# Designing a nanobody against a Nitrospirota RNA-binding protein

The target is an RNA-binding protein from Nitrospirota: MCDLKAYVRKNGSEREELLLESVNQVRSEGDEVILRNLFGEEVRVRGLVREVSLVKSRLVVEQV

The starting nanobody, numbered sequentially along its chain, is: DVQLVESGGGLVQPGGSLRLSCAASGRTSSVAPMGWFRQAPGKAREFVVAIYLKVIKNDAVSLEGRFTISRDNAKNTVYLQINSLRPEDTAVYYCASGERGEYPPDPDEDDFDYWGQGTLVTVSS

All structures and binding outcomes here are predictions from modelled complexes, not measurements.

## Candidate 1

Problem: The starting binder has no reliable placement on the target, so its contacts are unknown. If it carries Val31Ala in CDR1 with Lys54Glu and Val55Asn in CDR2, does predicted binding get stronger?

Solution: No, it weakens instead. The candidate cannot be placed reliably either, so no contact explains the loss.

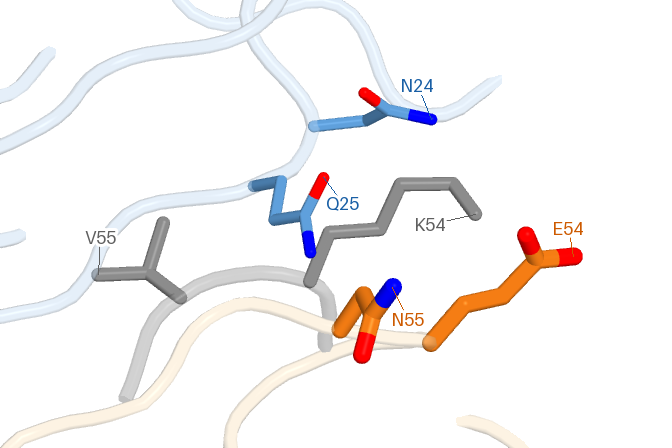
Val55Asn and Lys54Glu near target Asn24 and Gln25, with the old binder laid onto the new pose (old side chains gray, new ones orange, target residues blue). The close-ups each come from a single predicted structure, whose polar contacts are dashed; only those that persist from model to model count as bonds in the text.

## Candidate 2

Problem: How do Tyr52Gln and Leu53Lys in CDR2, with Gly101Asp in CDR3, affect the starting design's computed favourability of binding?

Solution: It goes down. Neither complex is certain enough to show why.

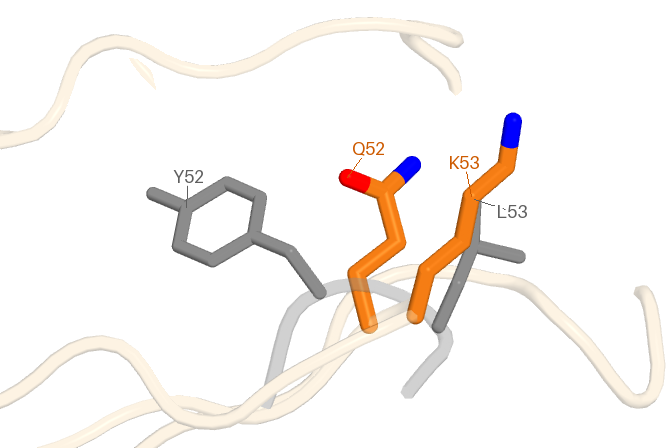
Leu53Lys and Tyr52Gln, with the old binder laid onto the new pose.

## Candidate 3

Problem: Do Tyr52Phe and Lys54Arg in CDR2, with Tyr103Ile in CDR3, compromise predicted binding relative to the start?

Solution: Yes, they compromise it. Both CDR2 mutations are conservative, but without a dependable structure the blame cannot be assigned.

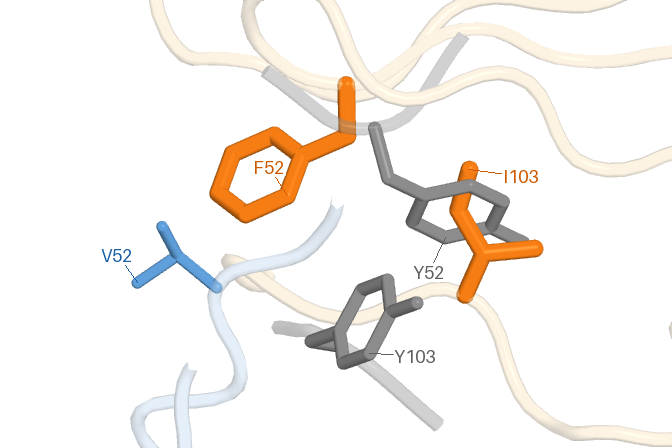
Tyr103Ile and Tyr52Phe near target Val52, with the old binder laid onto the new pose.

## Candidate 4

Problem: With Val31Arg, Lys54Met and Tyr103Met, one in each CDR, how is the binder expected to fare?

Solution: Likely worse, again with no trustworthy contacts to interpret. The starting design remains the running best.

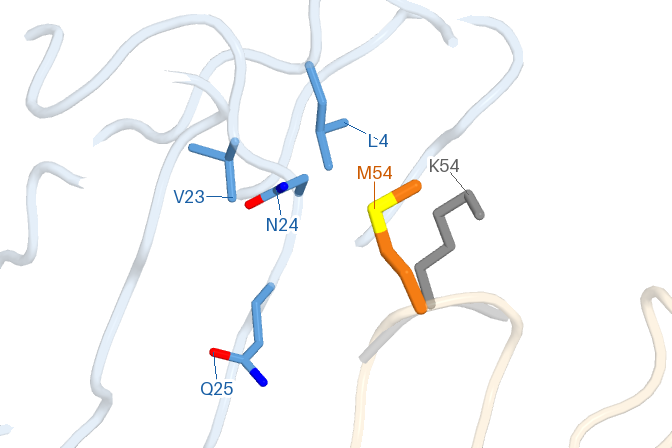
Lys54Met near target Leu4, Val23, Asn24 and Gln25, with the old binder laid onto the new pose.

## Candidate 5

Problem: This candidate carries Thr28Ile in CDR1, Leu53Ser in CDR2 and Asp106Glu in CDR3. Is its predicted binding better than, worse than or tied with the start's?

Solution: Far better, and it becomes the running best. The binder now settles against the target's strands. Its Ser53 rests against target Leu19 and hydrogen-bonds to that residue's backbone, while its Glu106 forms a salt bridge with target Lys10. Binder Ile28 makes no lasting contact.

A small hydroxyl side chain plausibly suits exposed backbone better than leucine does, and glutamate reaches farther than aspartate. The mutations arrive together, however, so none earns sole credit.

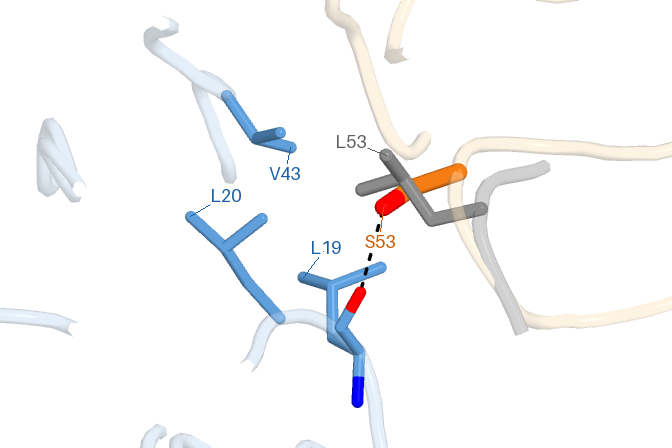
Leu53Ser with target Leu19, Leu20 and Val43.

## Candidate 6

Problem: Binder Lys54 lies against target Leu18, Leu19 and Glu21, while CDR3's Gly98 and Glu99 make no consistent contact. Do Lys54Leu, Gly98Leu and Glu99Lys strengthen predicted binding?

Solution: No, it weakens greatly, and the binder loses its defined placement. The earlier contacts do not explain so large a drop, and candidate 5 stays the running best.

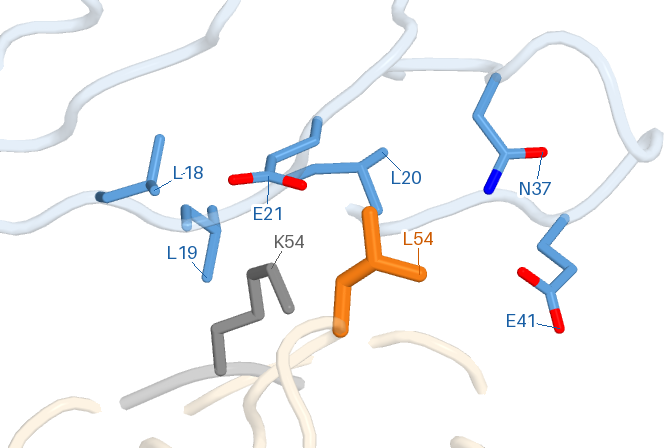
Lys54Leu laid onto the earlier pose, near target Leu18, Leu19, Leu20 and Glu21.

## Candidate 7

Problem: Binder Tyr103 nestles among target Val8, Leu19, Val45 and Gln63, hydrogen-bonds to target Glu17, and uses its backbone to bond with target Arg44 and Gln63. Binder Pro105 also meets Gln63, and binder Ser53 bonds to target Leu19. How do Ser53Gly, Tyr103Met and Pro105His affect the computed favourability of binding?

Solution: It falls sharply, and no reliable complex emerges. Losing two hydroxyl groups, a well-surrounded aromatic ring and proline's rigidity may loosen both loops at once.

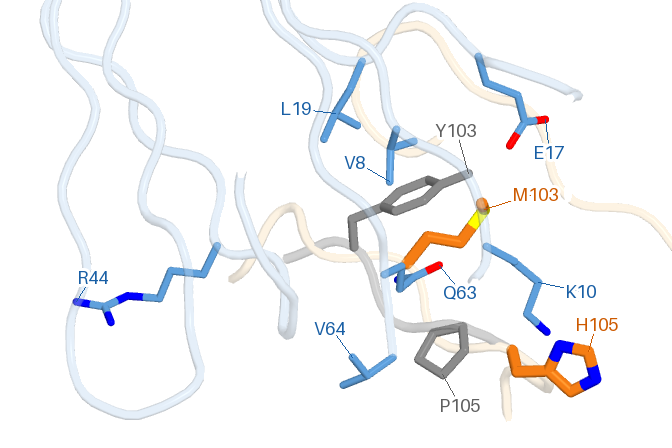
Tyr103Met and Pro105His laid onto the earlier pose, near target Val8, Glu17, Leu19 and Gln63.

## Candidate 8

Problem: Binder Gly101 and Tyr103 both form backbone-to-backbone hydrogen bonds with target Arg44, and the intervening Glu102 grazes target Val43 and Arg44. Do Gly101Gln, Glu102Tyr and Tyr103Lys compromise predicted binding?

Solution: Yes, severely, and the placement becomes uncertain. Backbone pairing needs a suitable loop shape, which replacing glycine may disturb, and lysine is probably a poor substitute for a ring among hydrophobic neighbours.

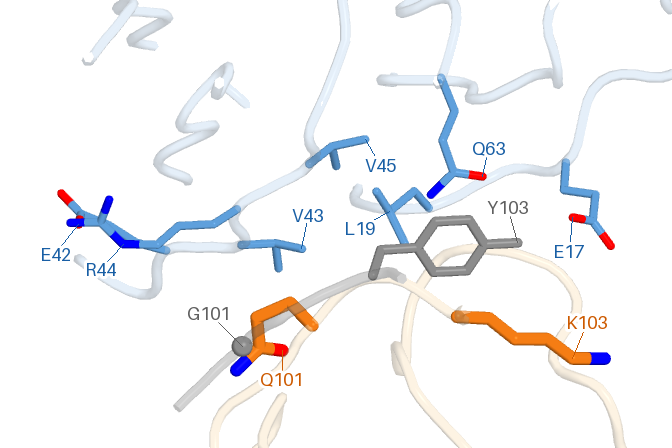
Tyr103Lys and Gly101Gln laid onto the earlier pose, near target Leu19, Val43, Arg44 and Val45.

## Candidate 9

Problem: Binder Tyr52 only brushes target Leu19, binder Lys54 lies along target Leu18, Leu19 and Glu21, and binder Glu99 has no regular target partner. With Tyr52Phe, Lys54Leu and Glu99Lys, how is the binder expected to fare relative to candidate 5?

Solution: Likely better, and all three mutations carry forward. Leu54 keeps the lysine's contacts, adds target Leu20 and pairs its backbone with that of target Leu19. Binder Phe52 still touches lightly, and Lys99 has no steady contact.

Leucine may suit this leucine-rich strand, but context evidently matters: Lys54Leu and Glu99Lys also appear in the much poorer candidate 6.

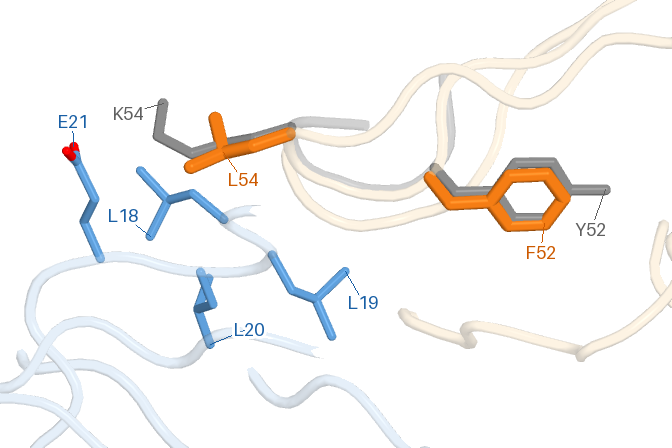
Lys54Leu and Tyr52Phe with target Leu18, Leu19, Leu20 and Glu21.

## Candidate 10

Problem: In CDR3, Glu102 skims target Val43 and Arg44, Pro104 skims target Gln63, and Asp108 makes no stable contact. Tag the prediction for Glu102Tyr, Pro104Ile and Asp108Thr as better, worse or tie.

Solution: Worse, by a wide margin, with no dependable placement. Such light contacts explain little, though a bulky tyrosine at 102 might disrupt the backbone pairing on either side of it.

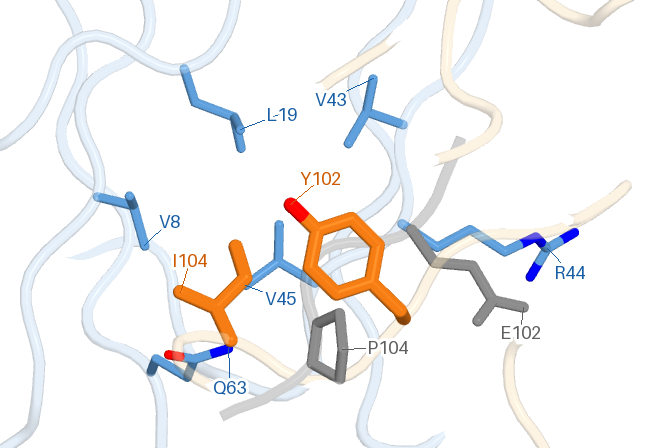
Pro104Ile and Glu102Tyr laid onto the earlier pose, near target Val43, Arg44, Val45 and Gln63.

## Candidate 11

Problem: In CDR2, Ser53 and Leu54 hold the target strand around Leu19, while Lys57 just reaches target Gln63. If the binder carries Ser53Thr, Leu54Gly and Lys57Ile, does modelled binding get stronger?

Solution: No, it gets much weaker, and the complex is no longer well defined. Glycine removes the leucine's packing surface and adds flexibility, a plausible cause that is not tested alone. Candidate 9 remains the running best.

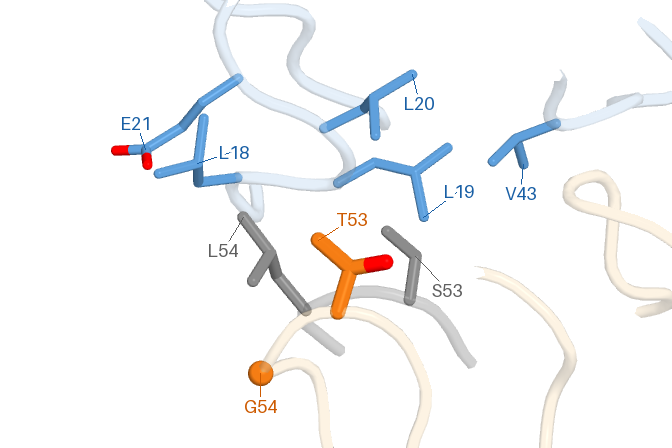
Leu54Gly and Ser53Thr laid onto the earlier pose, near target Leu18 through Glu21 and Val43.

## Candidate 12

Problem: Binder Val31 sits against target Glu41 and Val43, while binder Ser53 and Gly101 bond to the backbones of target Leu19 and Arg44, respectively. What do Val31Met, Ser53Asp and Gly101Lys do to the predicted favourability of binding?

Solution: It drops steeply, leaving no credible placement. All three side chains grow and may crowd the interface. Charged aspartate also cannot donate a hydrogen bond as serine can, and the lysine would bring positive charge near target Arg44.

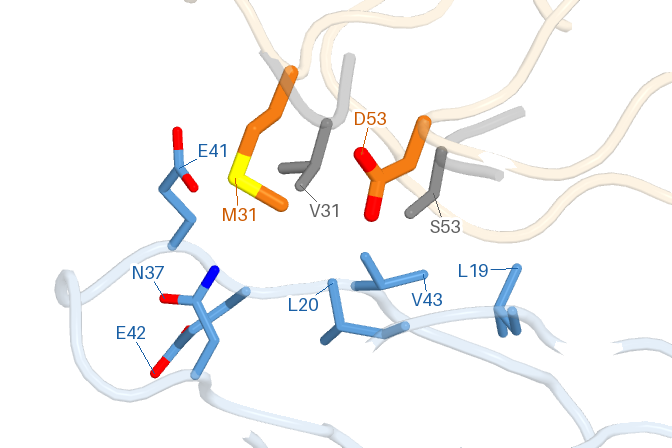
Val31Met and Ser53Asp laid onto the earlier pose, near target Leu19, Leu20, Glu41 and Val43.

## Candidate 13

Problem: In CDR3, Gly98 and Asp108 lack steady target contacts, and Pro104 only grazes target Gln63. Do Gly98Leu, Pro104Ile and Asp108Thr compromise predicted binding relative to candidate 9?

Solution: No, they improve it, giving a new running best. None of the new residues contacts the target consistently, so the effect seems indirect. Binder Lys57 gains a salt bridge with target Glu17, and binder Arg100 no longer sits near the like-charged target Arg44, although binder Tyr103 loses its backbone bond to target Gln63.

A shift in the loop may improve charge matching. Candidate 10 shares two of these mutations, so the contrast points to harm from Glu102Tyr, help from Gly98Leu in this setting, or both.

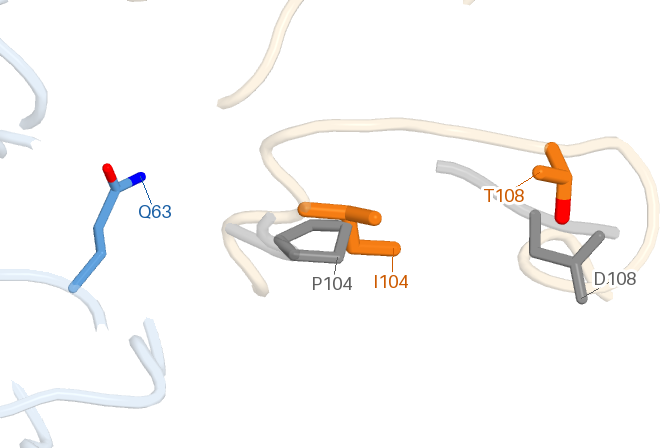
Pro104Ile and Asp108Thr with target Gln63.

## Candidate 14

Problem: Binder Val31 contacts target Glu41 and Val43, binder Phe52 brushes target Leu19, and binder Val55 leans on target Glu17 and Leu19. How is a candidate with Val31Pro, Phe52Trp and Val55Tyr expected to fare?

Solution: Likely far worse than the running best, with no settled position on the target. The larger aromatics may overfill the space around target Leu19, and proline may distort CDR1.

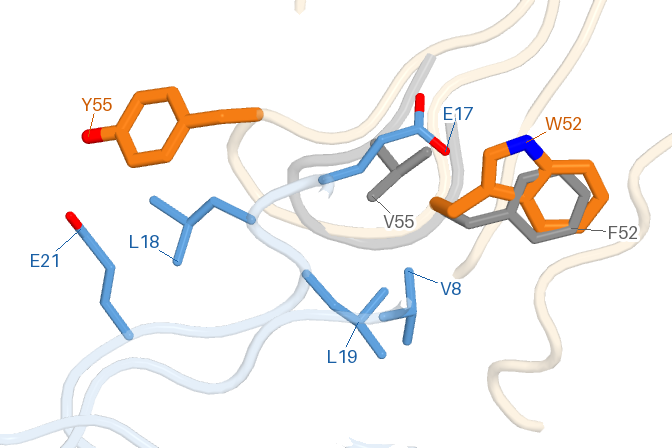
Val55Tyr and Phe52Trp laid onto the earlier pose, near target Val8, Glu17, Leu18 and Leu19.

## Candidate 15

Problem: Binder Ser53 and Leu54 still hold target Leu19, and binder Lys57 now pairs with target Glu17. Applied to candidate 13, are Ser53Thr, Leu54Gly and Lys57Ile predicted to be better, worse or a tie?

Solution: Much worse, as in candidate 11, and the placement is again unreliable. Besides the probable loss of leucine packing, isoleucine cannot keep the salt bridge.

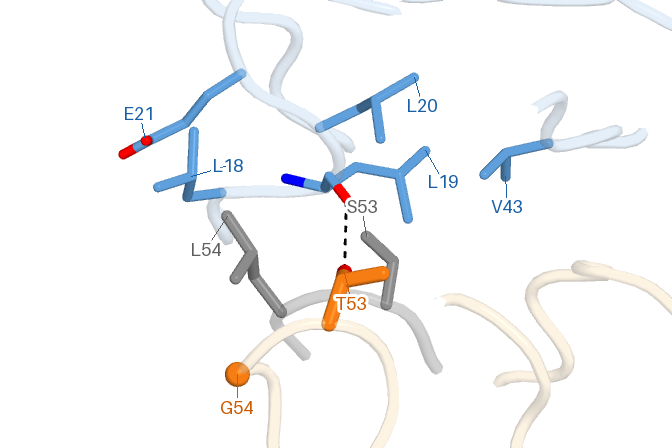
Leu54Gly and Ser53Thr with target Leu18 through Glu21 and Val43.

## Candidate 16

Problem: Ala32 in CDR1 has no persistent contact, binder Ser53 touches and bonds to target Leu19, and binder Leu54 spans target Leu18 through Glu21. Do Ala32Ile, Ser53Thr and Leu54Lys strengthen predicted binding?

Solution: No, it weakens, although the complex stays defined. Ile32 makes no steady contact, and Thr53 keeps the hydrogen bond but not the packing. Lys54 gains a salt bridge with target Glu17 but gives up the leucine's packing and backbone bond.

Elsewhere, binder Val55 loses its contacts, binder Phe52 settles onto target Leu19 and Val43, and the hydrogen bond to target Glu41 passes from binder Ser30 to Ser29. The gains apparently do not repay the looser fit along the strand.

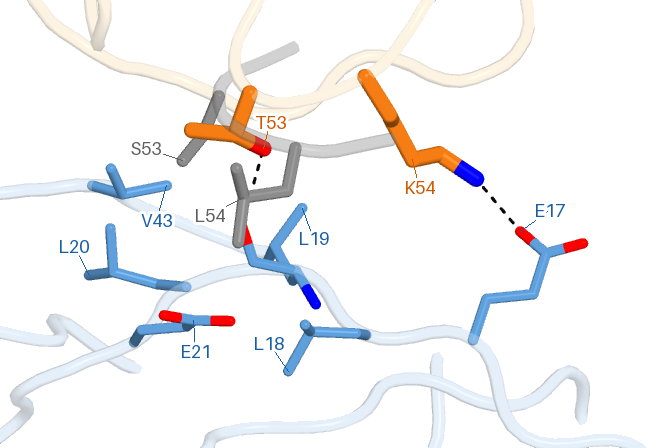
Leu54Lys and Ser53Thr with target Glu17 through Glu21 and Val43.

## Candidate 17

Problem: Binder Ser53 bonds to target Leu19, binder Val55 rests on target Glu17 and Leu19, and binder Glu102 lies near the like-charged target Glu32. How do Ser53Ala, Val55Gly and Glu102Tyr affect the computed favourability of binding?

Solution: It goes far down, and no clear placement survives. Any relief from charge repulsion is probably outweighed by the missing hydroxyl, the lost valine packing or the tyrosine's bulk.

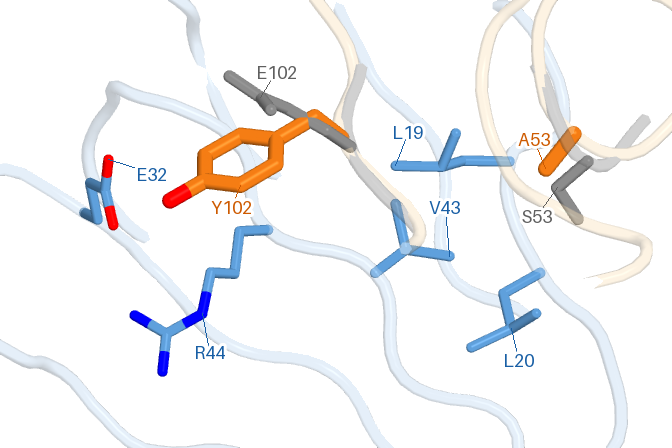
Glu102Tyr and Ser53Ala laid onto the earlier pose, near target Leu19, Glu32, Val43 and Arg44.

## What this target wants from a binder

Candidate 13 is the best overall, with a confidently modelled interface and far better predicted binding than the start. It carries Thr28Ile, Tyr52Phe, Leu53Ser, Lys54Leu, Gly98Leu, Glu99Lys, Pro104Ile, Asp106Glu and Asp108Thr.

Its sequence is: DVQLVESGGGLVQPGGSLRLSCAASGRISSVAPMGWFRQAPGKAREFVVAIFSLVIKNDAVSLEGRFTISRDNAKNTVYLQINSLRPEDTAVYYCASLKRGEYIPEPTEDDFDYWGQGTLVTVSS

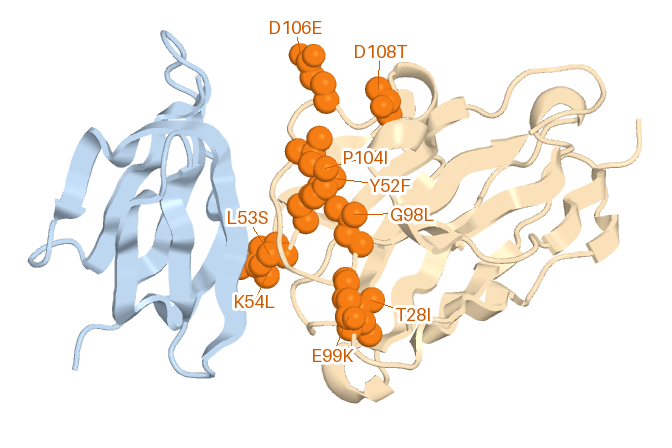
The final complex, with the target pale blue, the binder pale orange and side chains that differ from the start as orange spheres.

The predictions favor a binder that pairs its backbone with two target strands and covers the hydrophobic side chains nearby. Around target Leu19, CDR2 does best with a small hydrogen-bonding serine at 53, leucine at 54 and a compact valine at 55. Along target Arg44, CDR3 does best with glycine at 101 and tyrosine at 103, which combines hydrophobic packing with a hydrogen bond to target Glu17.

Around this core, the favored design matches charges, setting binder Lys57 against target Glu17 and binder Glu106 against target Lys10. Binder Ser30 and Val31 engage target Glu41, and binder Pro105 meets target Gln63.

The predictions disfavor combinations that replace binder Ser53, Gly101 or Tyr103, cut position 54 or 55 down to glycine, enlarge Val31 or Val55, or put tyrosine at 102. Because every candidate changes three residues together, each single-position preference remains an inference.